# Substitutions in a minibinder against a Helicobacter thioesterase

The target was a putative 4-hydroxybenzoyl-CoA thioesterase from Helicobacter.

Target sequence: MQMRIYYEDTDSGGIVYHGNYLKFCERARSALFFEKNLSPQGEDGGFVVHSLNARYHAALHLGDKIEVELELLETTKSSLTVAHRIYKIYEMQSHSTCRQEVFFMEAKLVYTQRGRAHRIPQDFLEVISWGARKTDQG

Starting sequence of the 68-residue minibinder: GFPEFEVKFNRDNPEKLEFEEYNKEQLEALIYILERHVKFLEKFGDDEKELQKFKRVLEYAKEELAKQ

A model of the two together, with the target as the first chain:
Amino acid sequence: MQMRIYYEDTDSGGIVYHGNYLKFCERARSALFFEKNLSPQGEDGGFVVHSLNARYHAALHLGDKIEVELELLETTKSSLTVAHRIYKIYEMQSHSTCRQEVFFMEAKLVYTQRGRAHRIPQDFLEVISWGARKTDQG
Amino acid sequence: GFPEFEVKFNRDNPEKLEFEEYNKEQLEALIYILERHVKFLEKFGDDEKELQKFKRVLEYAKEELAKQ
Repeated sequence: MQMRIYYEDTDSGGIVYHGNYLKFCERARSALFFEKNLSPQGEDGGFVVHSLNARYHAALHLGDKIEVELELLETTKSSLTVAHRIYKIYEMQSHSTCRQEVFFMEAKLVYTQRGRAHRIPQDFLEVISWGARKTDQG
Repeated sequence: GFPEFEVKFNRDNPEKLEFEEYNKEQLEALIYILERHVKFLEKFGDDEKELQKFKRVLEYAKEELAKQ
């Protein structure tokens, strides 16, 4: 999923707030559902972050373009483990295209209803498995 | 240049976050995570003790950021 960095993503100096890297990842995950006219969150609950490890490699600035890449690493009855990579693909300051990994996150997401872990709905599993596939052999 | 850094979160062990070792950028990222988690618990949670625990951790993280 590709995005441009706008004023709302940055501090007064034009540097992206570090929390917003997580927001970009969340948008990329959510987009998989929206493309199927589904919502990853309902009235009674949805996916919540159980745990994450995030590594920040480089800053992002106003006007940069990014691509968020997702990989489904593991599923259980009630959880998903997803690798997220953010690449800078256009640098506004130098007016140049690039492909620089600026952020990596592995996150475990638990499907919940009313604060409790719950089996992931089958239609949600189908959305995520399809959207997370990289390449089939042959 | 931009120093690389890491942020970890695990909802089962929020009190094990070592805020005193975190820099400003790590605290900002952690506060974002904690705020999202508190909002989730306020909307969908059914355990007031858990909600209050995460609110306290969030306030501690904000206090540590203010010292920076």

Nothing was measured experimentally; all structures and binding effects were computational predictions.

## Mutant 1: Phe9Ala

Carrying Phe9Ala, the binder was predicted to bind far worse than the parent sequence, the best design so far. Phe9, in the binder's first strand, had rested against target Val49, His50 and Leu52 and shared a backbone hydrogen bond with Leu52. With alanine, the binder could not be placed reliably on the target. The large nonpolar ring probably anchored the strand in a way a methyl group could not, and Phe9 was kept.

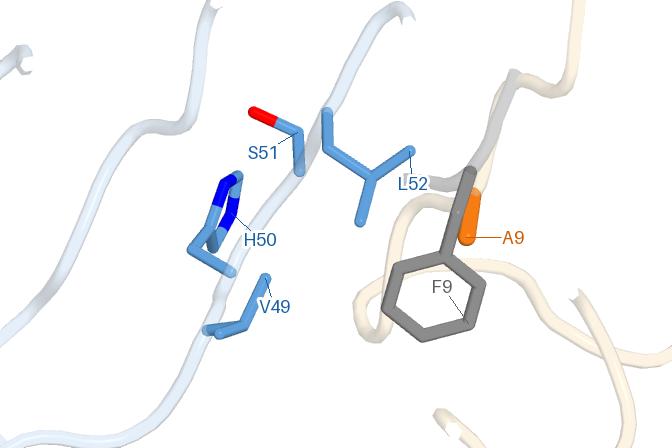
Phe9Ala beside target Val49, His50, Ser51 and Leu52, with the old side chain gray, the new one orange and target residues blue. In every panel, a dashed line is a polar contact in that particular model; the description keeps to bonds found in a majority of the models.

## Mutant 2: Asn10Arg

The Asn10Arg mutant was compared with the parent sequence, and its predicted binding was worse. Asn10, next along the strand, had packed against target Ser51, whereas arginine only grazed Ser51 and His50. Target His50 also lost its packing with binder Phe9 and its hydrogen bond with binder Asp12. The long, charged side chain may have unsettled its neighbours, and it was not adopted.

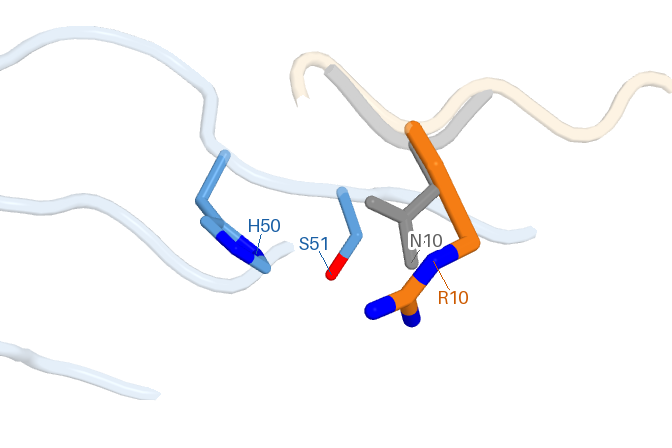
Asn10Arg with target His50 and Ser51.

## Mutant 3: Glu6Arg

Modelled against the target, Glu6Arg showed a loss in affinity. Glu6, also in the first strand, had lain against target Arg55, and the substitution put a positive charge close to that positive side chain. Repulsion was a likely cause of the loss, which new packing between binder Phe40 and target Gly45 did not offset. Glu6 stayed.

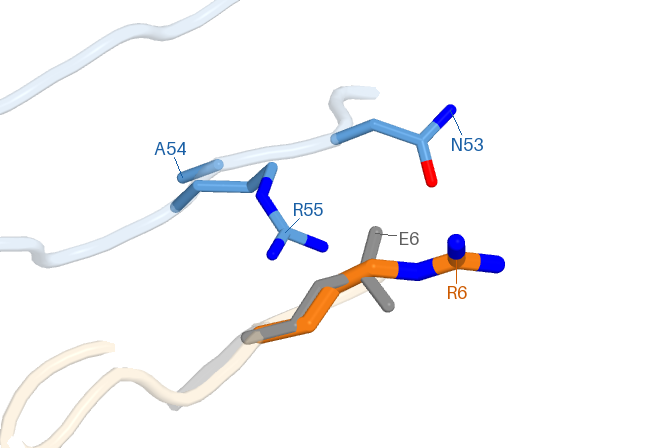
Glu6Arg opposite target Asn53, Ala54 and Arg55.

## Mutant 4: Glu6Gln

With Glu6Gln, the binder was expected to bind worse than the parent sequence. Glutamine still touched target Arg55 and added packing and a hydrogen bond with target Asn53, although binder Phe9 lost contact with target His50. Because glutamine resembles glutamate in size but is neutral, the result suggested that a negative charge near Arg55 mattered more than the added contacts. The substitution was dropped.

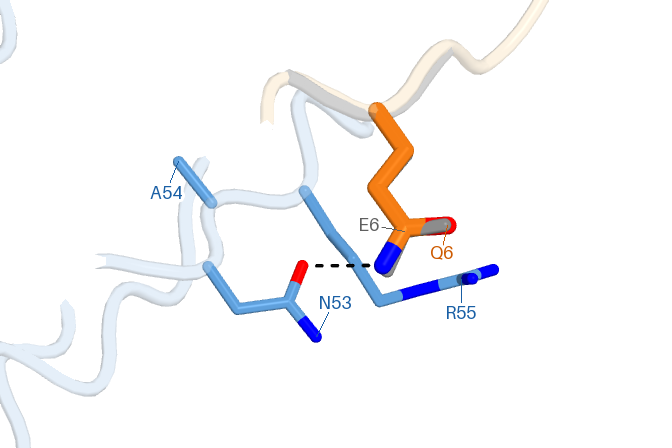
Glu6Gln alongside target Asn53, Ala54 and Arg55.

## Mutant 5: Phe5Trp

When Phe5Trp was assessed against the parent sequence, its computed binding was about equivalent. Both rings at this strand position lay against target His18 and Tyr56, and the backbone hydrogen bond to Tyr56 persisted. The site apparently had room for a larger aromatic group but drew no benefit from it, and Phe5 remained.

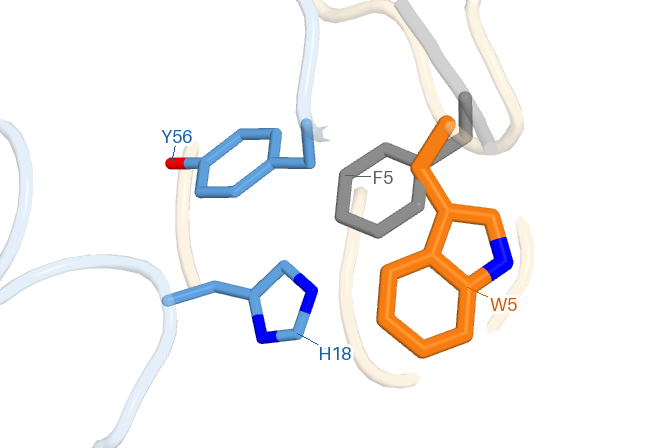
Phe5Trp with target His18 and Tyr56.

## Mutant 6: Phe44Glu

For Phe44Glu, the prediction was a loss in affinity. Phe44, in the binder's first helix, had covered target Gln41, Asp44 and Gly45 while forming a backbone hydrogen bond with target Gly115. Glutamate also bonded to the Gly115 backbone, but lay against target Arg114 and Gly115 instead. A flexible, charged side chain was probably a poor replacement for the flat, nonpolar ring, and Phe44 was retained.

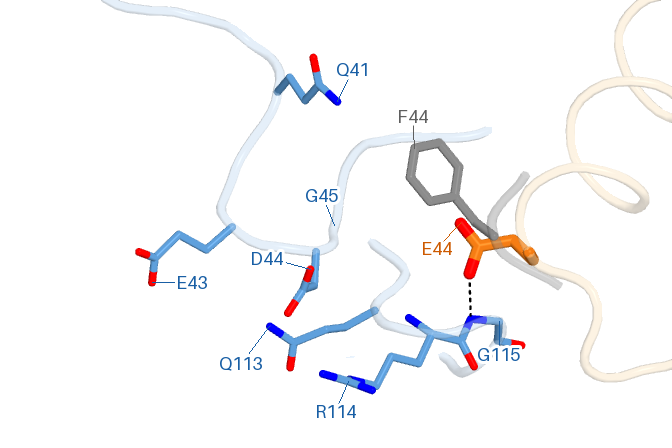
Phe44Glu among target Gln41, Asp44, Gly45, Arg114 and Gly115.

## Mutant 7: Glu4Tyr

Bearing Glu4Tyr, the binder was modelled as binding worse than the parent sequence. Glu4, in the loop before the first strand, had both touched target His57 and formed a hydrogen bond with it. Tyrosine preserved only the packing. The carboxylate thus seemed a more suitable partner for this histidine than an aromatic ring, and Glu4 was kept.

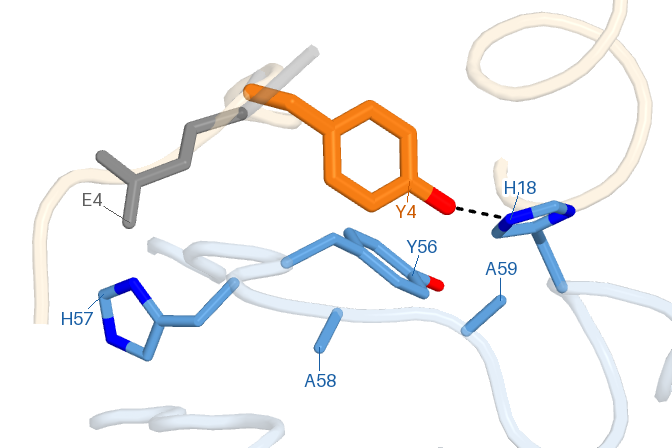
Glu4Tyr near target His18, Tyr56, His57, Ala58 and Ala59.

## Mutant 8: Glu6Tyr

The Glu6Tyr mutant was set against the parent sequence, and its binding was predicted to be worse. Tyrosine lay against target Arg55 as glutamate had, while binder Phe9 lost its contact with target His50. Arginine, glutamine and tyrosine had all removed the negative charge at position 6, so lost attraction to Arg55 was the simplest shared explanation. Glu6 again stayed.

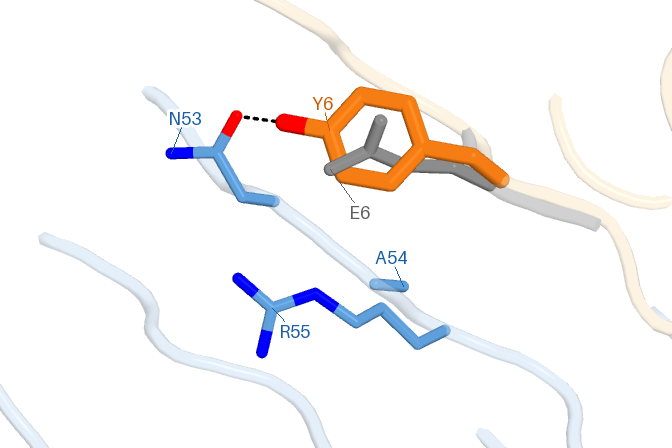
Glu6Tyr facing target Asn53, Ala54 and Arg55.

## Mutant 9: Asp12Ser

Asp12Ser, evaluated against the target, gave a computed loss in affinity. Asp12, in the loop after the first strand, had engaged target His50 through both packing and a hydrogen bond. Serine kept only the bond, and binder Phe9 also stopped touching His50. A hydrogen bond alone apparently could not replace the size or charge of aspartate, and the parent sequence stood.

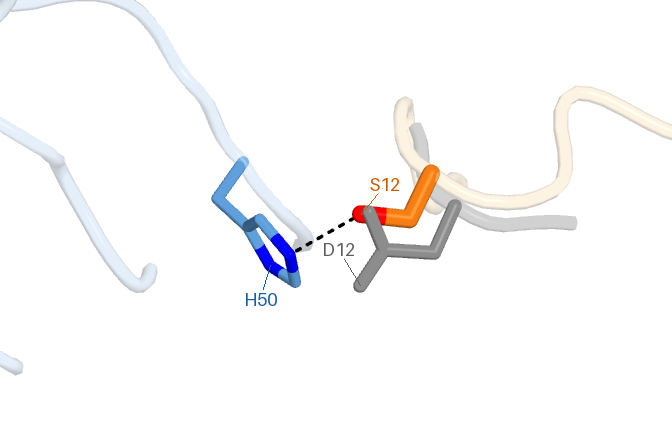
Asp12Ser beside target His50.

## Mutant 10: Asp46Gln

Carrying Asp46Gln, the binder was predicted to bind better than the parent sequence. Asp46, in the loop after the first helix, had scarcely reached target Arg114 and Gly115, whereas glutamine settled against both. Elsewhere, binder Glu6 gained packing and a hydrogen bond with target Asn53. Despite the nearby arginine, reach seemed to matter more here than negative charge. Asp46Gln entered the parent sequence.

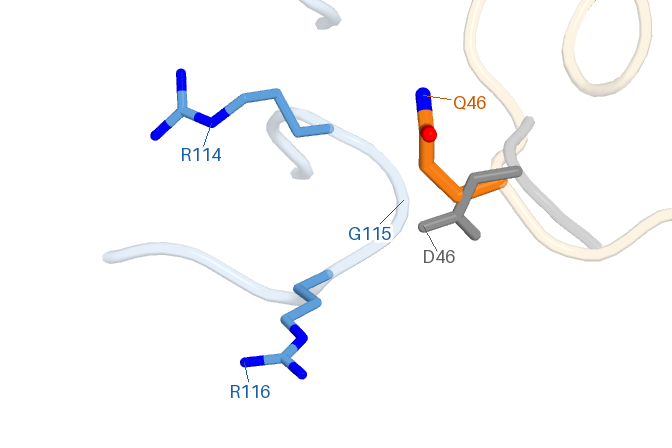
Asp46Gln with target Arg114, Gly115 and Arg116.

## Mutant 11: Pro3Lys

Pro3Lys was compared with the new parent sequence, and its computed binding was better. Neither residue at this loop position made a lasting contact with the target, so the contacts did not explain the gain. Replacing proline frees the backbone and lysine adds a positive charge, but a role for either change was conjecture. Pro3Lys was carried forward with Asp46Gln.

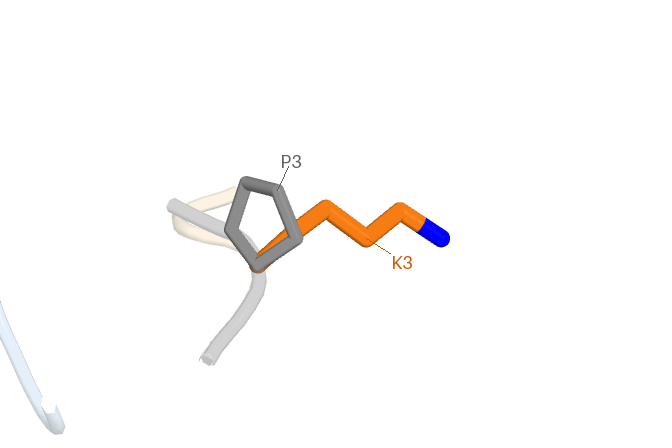
Pro3Lys, with no target residue near enough to be drawn.

## Mutant 12: Val7Gln

Modelled against the target, Val7Gln showed a large loss in affinity. This strand position kept its backbone hydrogen bond with target Ala54. Binder Glu6 lost packing with target Asn53 but gained a salt bridge with Arg55, and binder Phe2 and Phe40 picked up contacts with target His18 and Thr112, respectively.

These shifts did not account for so large a loss. Valine is nonpolar and its branched shape suits strands, so glutamine may have destabilized the strand or brought a polar group into a sheltered site. Val7 was retained.

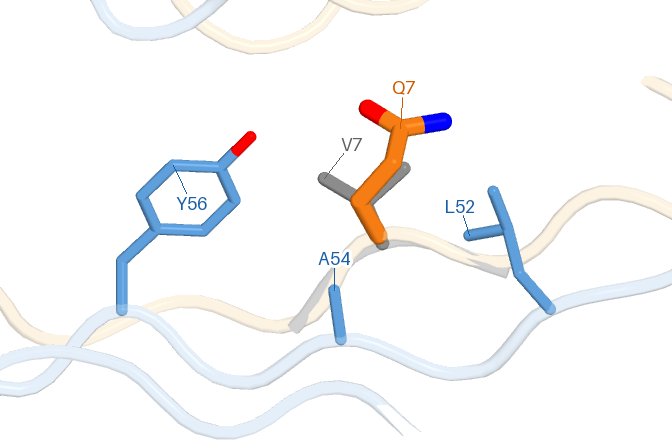
Val7Gln opposite target Leu52, Ala54 and Tyr56.

## Mutant 13: Gln46Asp

With Gln46Asp, the binder was expected to bind worse than the parent sequence. Restoring the original loop residue reduced the packing against target Arg114 and Gly115 to glancing contact with those residues and Arg116. This supported the inference that glutamine's extra length was useful, now with Lys3 present in the binder. Gln46 stayed.

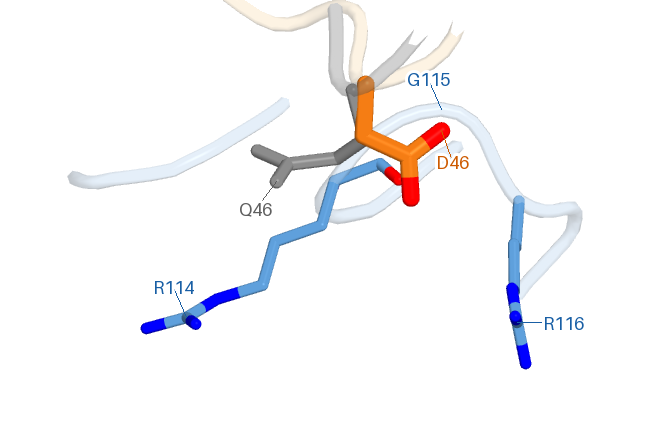
Gln46Asp near target Arg114, Gly115 and Arg116.

## Mutant 14: Phe44Tyr

When Phe44Tyr was assessed against the parent sequence, its predicted binding was worse. Tyrosine kept this helix position's contacts with target Asp44, Gly45 and Gly115, but formed a hydrogen bond with Gln41 in place of packing. Binder Phe9 and Phe40 gained contacts with target His50 and Thr112, respectively. However, binder Tyr32 lost its hydrogen bond to target Glu26, Phe40 its packing with target Gly46, and Gln46 its packing with target Gly115.

As with glutamate, a more polar side chain seemed to fit this site less well, and Phe44 was kept.

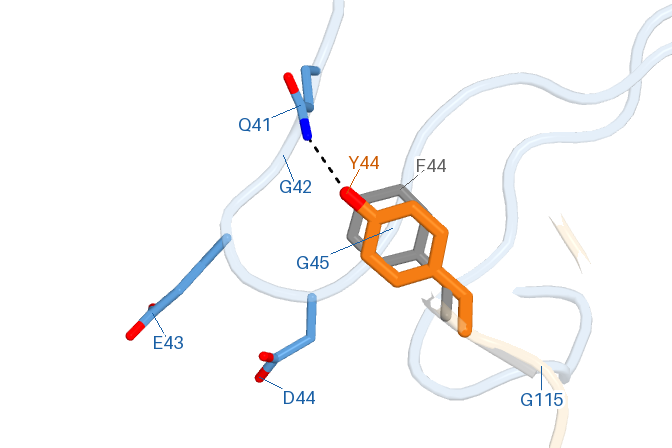
Phe44Tyr among target Gln41, Glu43, Asp44, Gly45 and Gly115.

## Mutant 15: Glu25Gln

For Glu25Gln, the prediction was essentially no change in affinity. Glutamate and glutamine, at this position in the first helix, both rested against target His18. In contrast to position 6, the negative charge appeared dispensable. With no advantage to the substitution, the parent sequence kept Glu25.

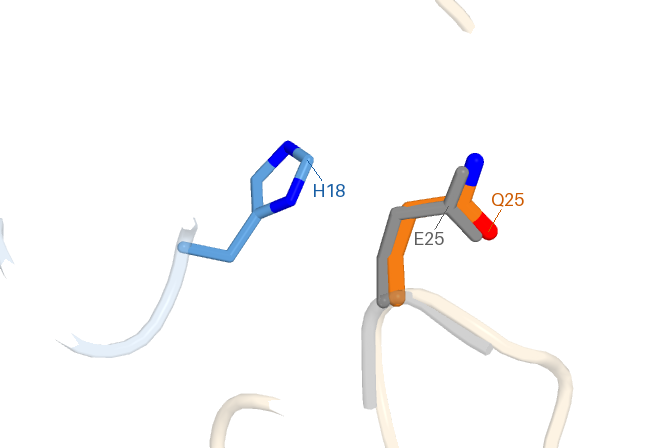
Glu25Gln beside target His18.

## Mutant 16: Arg36Thr

Bearing Arg36Thr, the binder was modelled as binding worse than the parent sequence. Arg36 had extended from the first helix to form a salt bridge with target Glu26. Threonine, short and neutral, made no persistent contact with the target. Loss of the charge pair was the likely cause, and Arg36 remained.

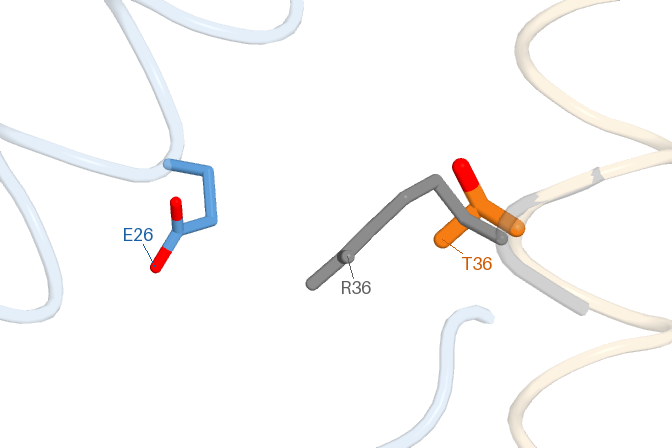
Arg36Thr with target Glu26.

## Mutant 17: His37Gln

The His37Gln mutant was set against the parent sequence, and its computed binding was better. His37, in the first helix, had only brushed target Val48 and Val49, whereas glutamine formed a hydrogen bond with the Val49 backbone. Its flexible amide probably reached a position that the histidine ring could not. Binder Glu28 also gained hydrogen bonds to the backbone and side chain of target His18, which may have contributed. His37Gln joined the parent sequence.

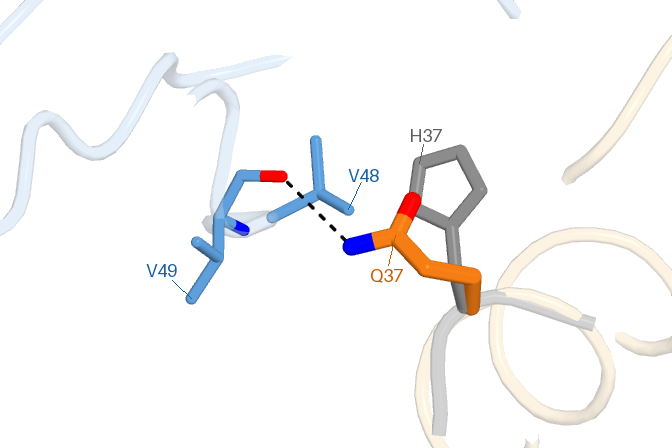
His37Gln alongside target Val48 and Val49.

## Mutant 18: Glu25Gln with Gln37 present

Glu25Gln, evaluated in the updated parent sequence, gave no appreciable change in predicted affinity. Either side chain again lay against target His18, reinforcing the inference that this contact did not depend on charge. The substitution was not adopted.

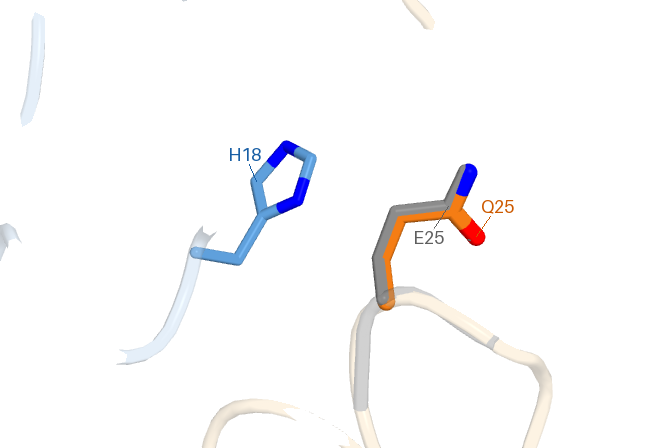
Glu25Gln next to target His18.

## The resulting design

The best design overall was Pro3Lys/His37Gln/Asp46Gln. It was predicted to bind far better than the starting design, and its interface was modelled with confidence.

Final sequence: GFKEFEVKFNRDNPEKLEFEEYNKEQLEALIYILERQVKFLEKFGQDEKELQKFKRVLEYAKEELAKQ

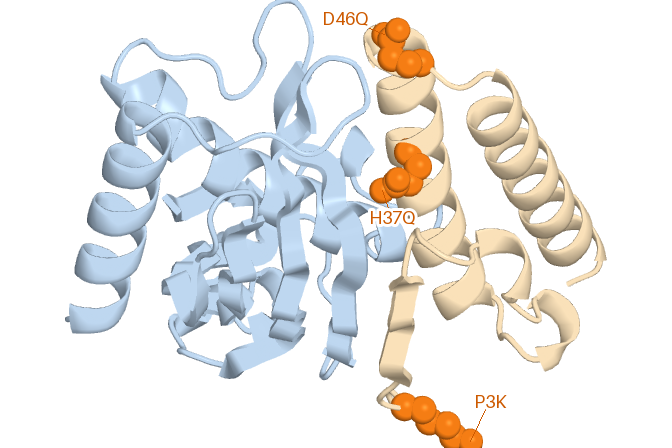
The whole final complex, with the target pale blue, the binder pale orange and the Pro3Lys/His37Gln/Asp46Gln side chains as orange spheres.

## What this target wants from a binder

The predictions favored a binder that paired with the target's strand, through backbone hydrogen bonds from binder Phe5, Val7, Phe9 and Arg11 to target Tyr56, Ala54, Leu52 and His50, respectively. Nonpolar side chains at positions 7 and 9 appeared especially important, since Val7Gln and Phe9Ala caused the largest predicted losses. Around them, acidic residues were preferred at binder positions 4, 6 and 12, facing target His57, Arg55 and His50, and compact asparagine was preferred to arginine at position 10.

In the binder's helix and the following loop, the predictions favored a positive Arg36 opposite target Glu26, a Gln37 amide reaching the backbone of target Val49, a nonpolar Phe44 ring over target Gln41, Asp44 and Gly45, and Gln46 against target Arg114 and Gly115. Lysine was preferred to proline at binder position 3 for reasons that remained unclear. Position 5 accepted phenylalanine or tryptophan, and position 25 glutamate or glutamine. Binder Phe2, Tyr32, Ile33 and Phe40 supplied further packing, but their preferences were not tested.

The changes to avoid, on these predictions, were stripping the ring from position 9, placing polar side chains at 7 or 44, removing the charges at 4, 6, 12 or 36, and returning to aspartate at 46. A new hydrogen bond did not by itself ensure better predicted binding, as Glu6Gln and Phe44Tyr showed. The predicted gains all came at positions that had previously made little or no contact with the target.